# Mutating a minibinder against a DDE Tnp4 domain-containing protein

The target is a DDE Tnp4 domain-containing protein from Paramuricea clavata.

Target sequence: MANHWEMFPGAVAVIDGTRHAIQRPQTERQQDFYSGYCRYHNFSTQIIMDNNSNIVYIQSGFLGHNNDSGQFQLMPVIGTGQELHLPQGLYILADKGYPSVYPLVTPWRNAAGNLTRRLFNREHARVRTRVEHCIRRVKEYGAVSHLWRHERWMFPIVTELCSFLAQRHIHISRVI

Starting binder: SRERAERYIREIERMLDDMARMVRRMGGPGASRVLEALEQGKADFRREMLELPPEFQEAFFRDSRAFVRRLRRMLAEASQ

The predicted pose of the binder on its target:
Amino acid sequence: MANHWEMFPGAVAVIDGTRHAIQRPQTERQQDFYSGYCRYHNFSTQIIMDNNSNIVYIQSGFLGHNNDSGQFQLMPVIGTGQELHLPQGLYILADKGYPSVYPLVTPWRNAAGNLTRRLFNREHARVRTRVEHCIRRVKEYGAVSHLWRHERWMFPIVTELCSFLAQRHIHISRVI
Amino acid sequence: SRERAERYIREIERMLDDMARMVRRMGGPGASRVLEALEQGKADFRREMLELPPEFQEAFFRDSRAFVRRLRRMLAEASQ
């Protein structure tokens, strides 16, 4: 039981996204890869991490113009390998850029003047820090942290392989 | 030229299959997702190779092979 998450007793995972800079595409519509929000061309990756810092789901290769909400709606459901199946009362924490729909729990959009909502949002952000640490470990492999100059077909393989290797390092660190 | 492209595709597929065998032996969290990515990568490479004009196919193959060799090396080092 994850007693550390007293505010979120049903939270079994967190989801967040990360962007990977790419060289401007030469053979594909470059605007499909451009993020107006980030102001550069990128791929995006969605990561779901459980309470033990395991990567339980990852999907790479989203085009840079999609935001987190749009990307989530394109993801297949996870579970027994095909669909996401959460028992009643369990959910996934996500930031406010995601849709506020089951199984996601997002922070309050307006917490000004409301101490309870501010505490909720602070604890929500603290739990999500685990995803940030996972993303940092993945990007320690230079292949995904530097400007991507290789063919598009390769990127999902690299991202998922680096995540697989980072996950093994996370487990080793926790033992030591 | 179609025969040449198929030879290139089969070589990349063999290399990705070798990586898949390594990942299966290592096992653990994330292994199934890497295996899915490797399978999708084979399909994507085949599609992109066959869409290229023939005069670009050899360079595309050589660049892809060099990159996949690097990935295999990284994976092999991590398994030790």

Nothing here was made or tested; all structures and binding effects are computed predictions.

## Step 1

Problem: How does p.Phe45Leu/p.Phe60Asn, in binder helices 2 and 3, affect the starting design?

Solution: Predicted binding is stronger, and this becomes the parent sequence. Leu45 keeps the phenylalanine's contact with target Trp153. Asn60 leaves that ring but hydrogen-bonds to target Glu151, plausibly suiting the carboxylate better than Phe60 does. Binder Ile12 also replaces Ser64 against Trp153. Neither mutation can be credited alone.

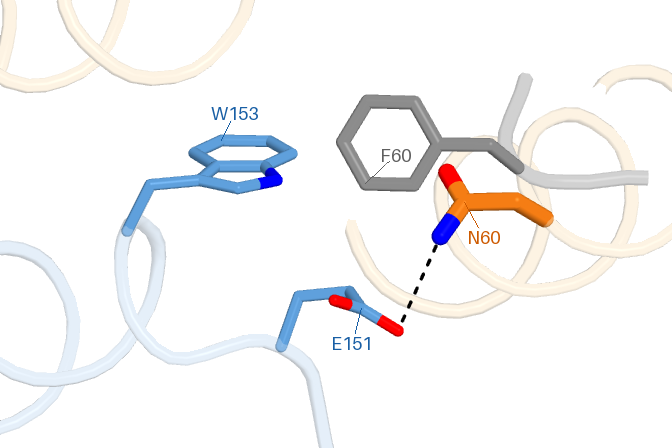
Binder p.Phe60Asn near target Glu151 and Trp153, with the old side chain gray, the new one orange and target residues blue. Here and below, any dashes link polar atoms that lie close in one sampled model; the description keeps to bonds found in a majority of the models.

## Step 2

Problem: What does p.Leu45Glu do in helix 2?

Solution: Predicted affinity falls sharply, so Leu45 stays. Glu45 still touches target Trp153, but a carboxylate is probably a costly substitute for leucine against this largely nonpolar ring.

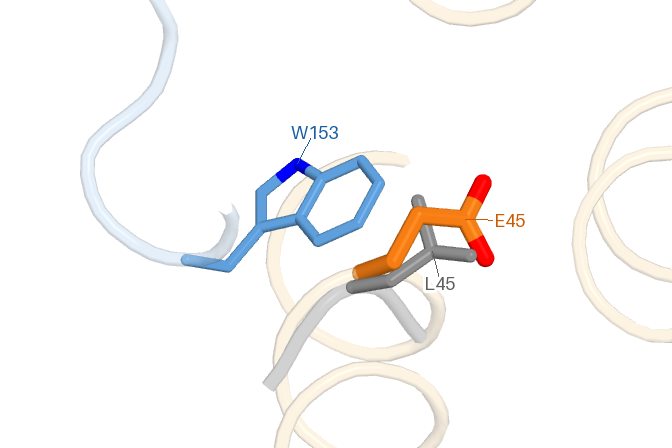
Binder p.Leu45Glu beside target Trp153.

## Step 3

Problem: How does the parent sequence respond to p.Leu75Trp in helix 3?

Solution: The variant is a much poorer predicted binder and is dropped. Leu75 rests against target Leu161, whereas the tryptophan variant cannot be placed reliably. The indole may be too bulky for this spot.

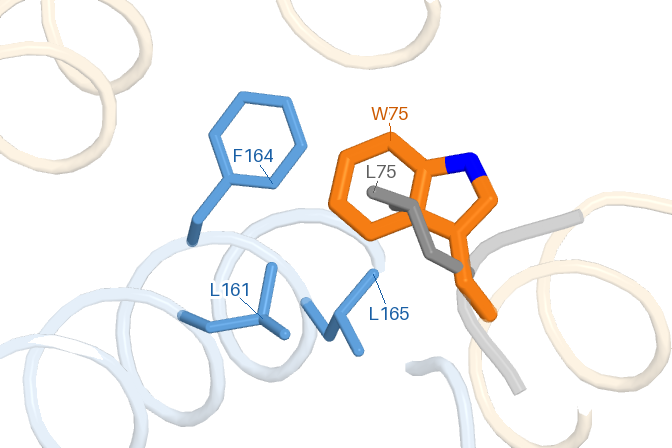
Binder p.Leu75Trp, overlaid on the earlier pose, with target Leu161, Phe164 and Leu165.

## Step 4

Problem: What follows from p.Leu45Phe/p.Asn60Thr?

Solution: Predicted binding is far weaker, and both are discarded. Phe45 still meets target Trp153, but binder Ile12 no longer does. Thr60 makes no lasting contact, perhaps being too short to replace asparagine's hydrogen bond to target Glu151. Either mutation could contribute.

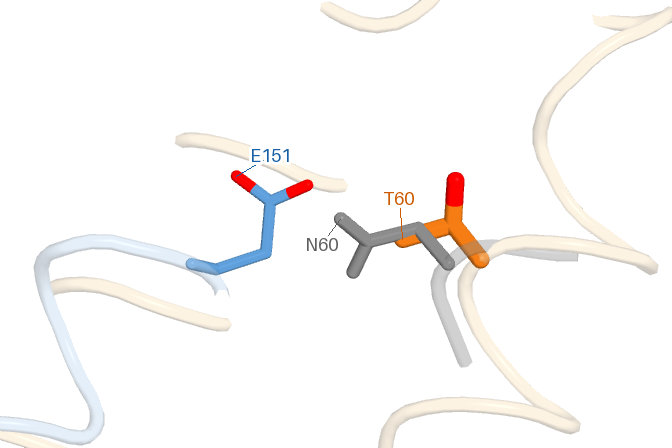
Binder p.Asn60Thr near target Glu151.

## Step 5

Problem: What is the effect of p.Arg33Asn/p.Phe67Glu, in helices 2 and 3?

Solution: The pair is predicted to stabilize the complex and joins the parent sequence. Asn33 stays against target Ile58, giving up arginine's contact with Tyr57 and salt bridge to Glu160. Glu67 keeps target His150 and Met154 but loses Trp148 and Val158. Although binder Ala37 gains target Pro156, these contacts do not readily explain the improvement.

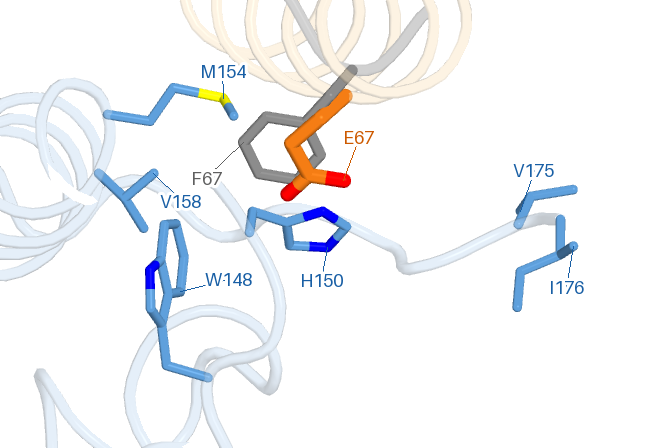
Binder p.Phe67Glu with target Trp148, His150, Met154 and Val158.

## Step 6

Problem: How does p.Pro29His fare in the loop after helix 1?

Solution: Predicted affinity is essentially unchanged, and Pro29 is retained. Proline only grazes target Phe164 and Gln167, while histidine lies against Asn54. This position seems peripheral.

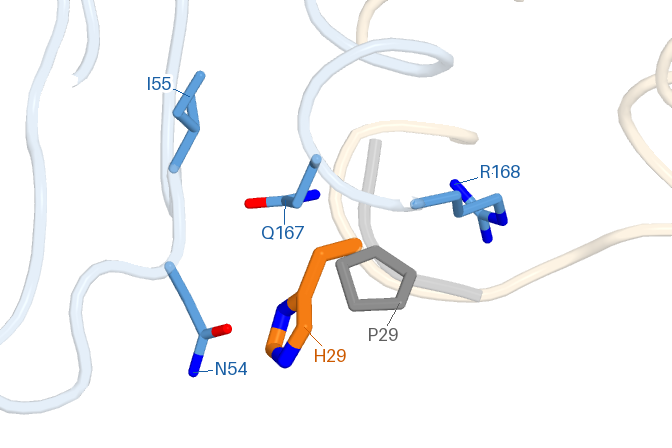
Binder p.Pro29His near target Asn54, Gln167 and Arg168.

## Step 7

Problem: What happens with p.Asn33Ile/p.Ala78Phe, in helices 2 and 3?

Solution: Predicted affinity drops steeply, and the parent sequence stands. There, Asn33 touches target Ile58 and Ala78 touches target Ile170; the variant's placement is uncertain. Losing a polar group beside the target strand or crowding Ile170 could each be responsible.

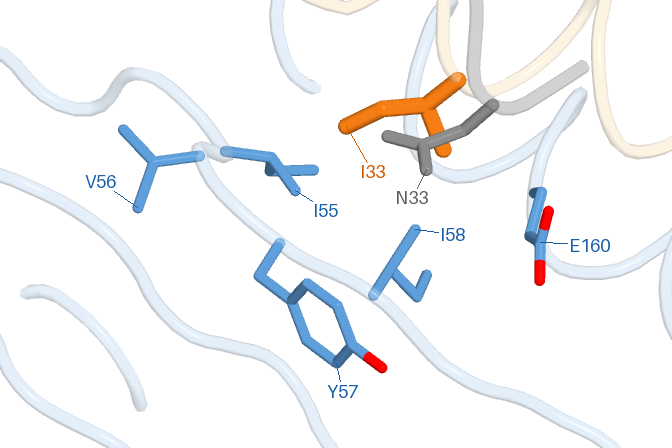
Binder p.Asn33Ile with target Tyr57, Ile58 and Glu160.

## Step 8

Problem: How does p.Glu48Arg in helix 2 compare with the parent sequence?

Solution: It is a better predicted binder and is carried forward. Glu48 sits close to target Glu151, like charge against like. Arg48 instead forms a salt bridge with it, hydrogen-bonds to target Thr27 and keeps the Trp153 contact. Turning repulsion into attraction is the likely reason.

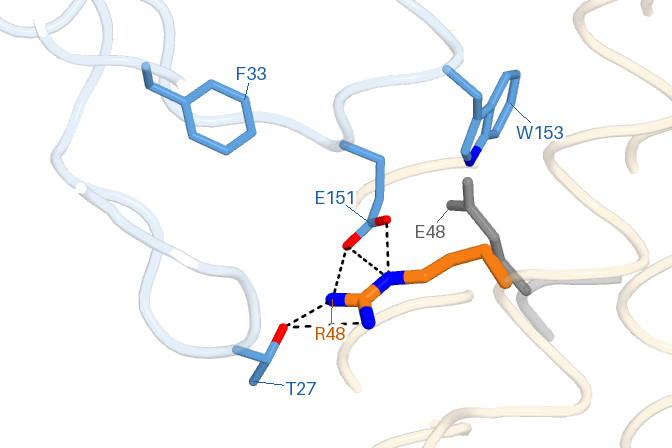
Binder p.Glu48Arg with target Thr27, Glu151 and Trp153.

## Step 9

Problem: What does p.Arg48Leu do at the same position?

Solution: It is predicted to destabilize the complex greatly, so Arg48 remains. The binder adopts another pose, with Leu48 against target His169 and Ile172. Leucine can form neither the Glu151 salt bridge nor the Thr27 hydrogen bond, which may help fix the binder's orientation.

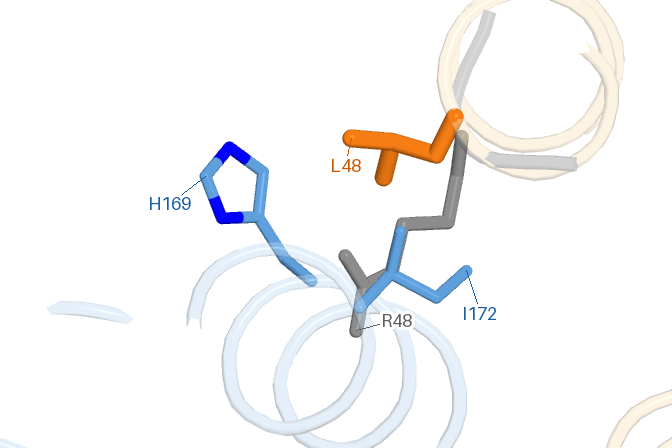
Binder p.Arg48Leu by target His169 and Ile172, with the old binder overlaid on the new pose.

## Step 10

Problem: How does p.Leu38Thr/p.Leu71Gln, in helices 2 and 3, change things?

Solution: Predicted binding is much weaker, and neither is kept. Leu38 normally covers target Ile157, and Leu71 covers Val158, but the variant has no dependable modelled position. Polar replacements probably suit this hydrophobic helix face badly, though their separate effects are unknown.

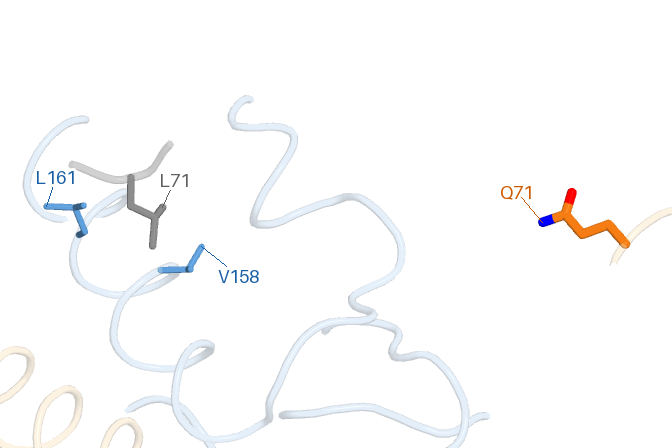
Binder p.Leu71Gln, overlaid on the earlier pose, with target Val158 and Leu161.

## Step 11

Problem: What comes of p.Ala31Leu/p.Asn33Asp in helix 2?

Solution: Predicted binding is about level, and the parent sequence is kept. The pose differs, however. Ala31 brushes target Phe164, whereas Leu31 meets His150. Asn33 hydrogen-bonds to the backbone of target Ile58, whereas Asp33 bonds to His146 and touches Gly142 and Ala143. The tie therefore says little about either mutation in the original pose.

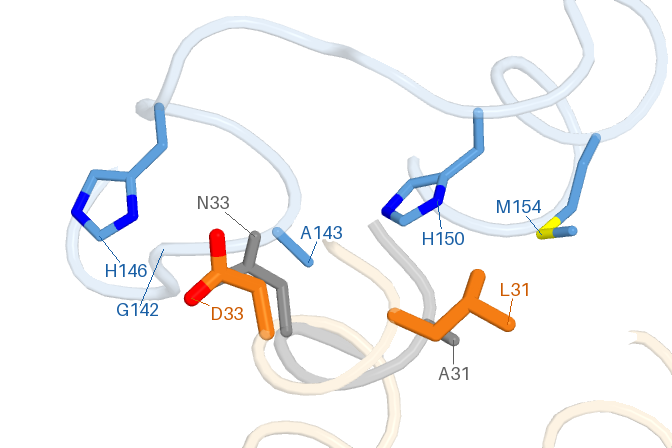
Binder p.Ala31Leu/p.Asn33Asp with target Gly142, Ala143, His146 and His150, the old binder overlaid on the new pose.

## Step 12

Problem: What is the effect of p.Leu38Met/p.Asp63Glu, in helices 2 and 3?

Solution: Predicted affinity hardly moves, and neither is adopted. Met38 preserves leucine's hydrophobic contact with target Ile157. Glu63 loses aspartate's hydrogen bond to target His150, while binder Val23 gains target Phe164. That bond may be dispensable, or its loss offset.

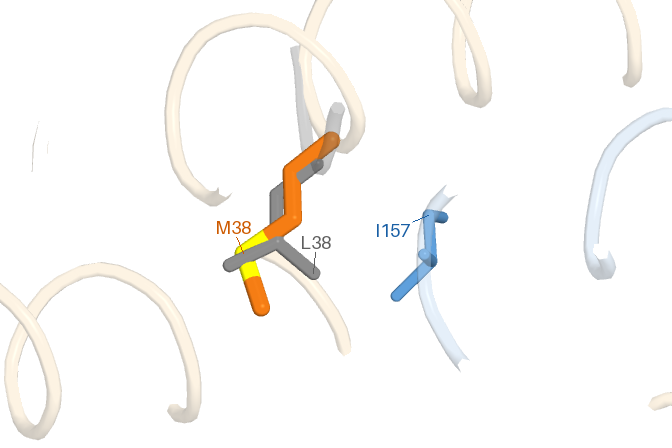
Binder p.Leu38Met beside target Ile157.

## Step 13

Problem: How does p.Arg48Tyr/p.Asp63Glu fare?

Solution: This is a far poorer predicted binder and is set aside. The pose shifts, and neither new residue holds a consistent contact. Lost are Arg48's links to target Thr27, Glu151 and Trp153, Asp63's bond to His150, and binder Gly27's backbone bond to target Arg168. Since Glu63 is tolerated in step 12, uncharged Tyr48 is the likelier cause.

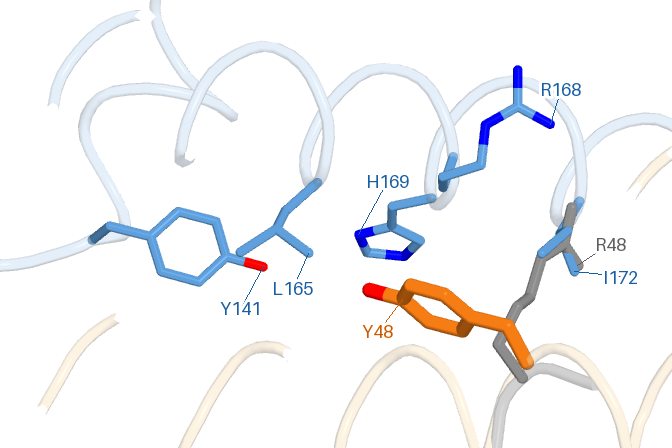
Binder p.Arg48Tyr with target Tyr141, Leu165, Arg168 and His169, the old binder overlaid on the new pose.

## Step 14

Problem: What does p.Val34Tyr/p.Leu75Gln do in helices 2 and 3?

Solution: Predicted affinity falls a long way, leaving the parent sequence in place. Val34 nestles among target Glu160, Leu161 and Phe164, and Leu75 also meets Leu161. The variant cannot be positioned with confidence. Tyrosine's bulk, glutamine's polarity or both may disrupt this patch.

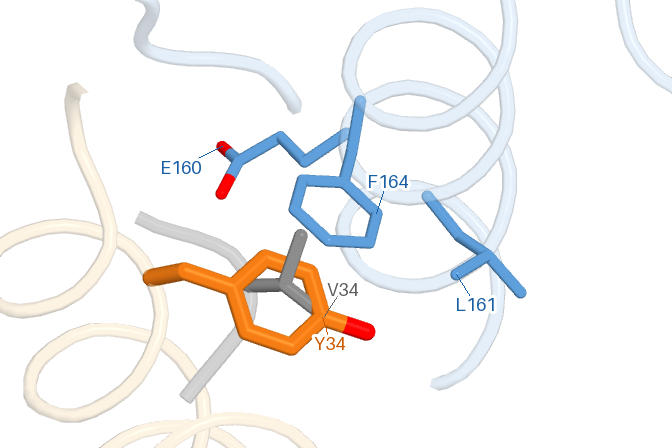
Binder p.Val34Tyr, overlaid on the earlier pose, with target Glu160, Leu161 and Phe164.

## Step 15

Problem: How does helix 2 respond to p.Ala37Pro?

Solution: Predicted binding is much the same, so Ala37 stays. Pro37 keeps target Pro156 and Ile157 and adds Glu160, while binder Leu71 gains target Leu161. Proline's tendency to strain helices may cancel any benefit.

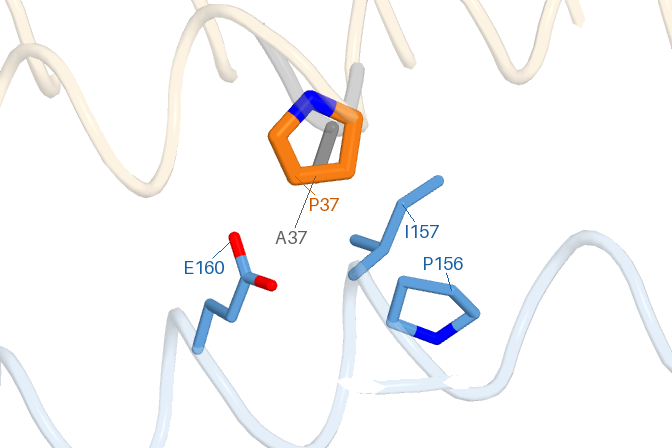
Binder p.Ala37Pro with target Pro156, Ile157 and Glu160.

## Step 16

Problem: What follows from p.Ser64Phe in helix 3?

Solution: Predicted binding is weaker, and Ser64 is retained. Serine only skims target Glu151, Trp153 and Met154, while phenylalanine presses against His150 and Met154. Binder Met19, Val23 and Ala37 gain target Leu161, Phe164 and Glu160, respectively, but Ala37 loses Pro156, and both Ala37 and Leu38 lose Ile157. The ring may lever helix 2 off that patch.

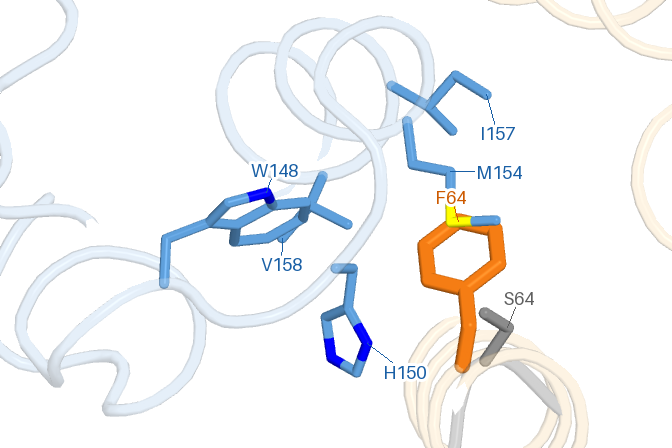
Binder p.Ser64Phe with target His150, Met154 and Ile157, the old binder overlaid on the new pose.

## What the target wants from a binder

The best design, from step 8, carries p.Arg33Asn/p.Phe45Leu/p.Glu48Arg/p.Phe60Asn/p.Phe67Glu. It is a far better predicted binder than the start, and its interface is modelled with confidence.

Final binder: SRERAERYIREIERMLDDMARMVRRMGGPGASNVLEALEQGKADLRRRMLELPPEFQEANFRDSRAEVRRLRRMLAEASQ

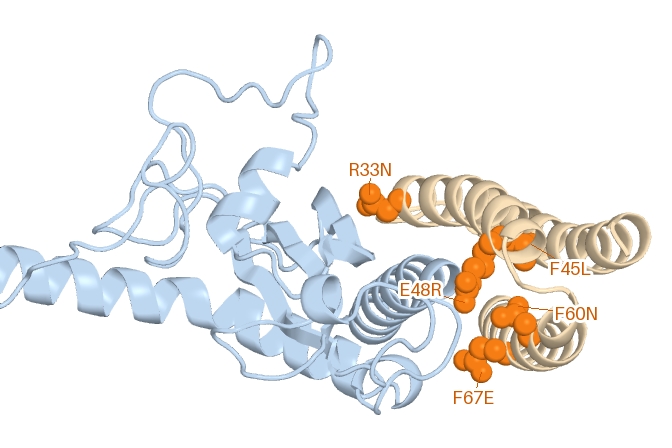
The final complex, with the target pale blue, the binder pale orange and side chains that differ from the start as orange spheres.

The predictions favor moderately sized hydrophobic side chains along the target helix from Ile157 to Leu165, supplied by binder Val34, Leu38 (or methionine), Leu71, Met74 and Leu75. Binder Ile12 and Leu45 cover target Trp153, while Met26 and Gly27 offer backbone hydrogen bonds to target Arg168.

Around target Glu151, they favor positive charge and hydrogen-bond donors: binder Arg48, the only mutation shown to help on its own, and Asn60. Polar Asn33 fits beside target Ile58 and Glu67 beside His150, although their individual contributions are unresolved.

The predictions argue against glutamate at binder position 45, replacing Arg48 with an acidic or uncharged residue, and large rings at 64 or 75. Paired mutations also suggest, less firmly, avoiding bulk at 34 and polar side chains at 38, 71 and 75.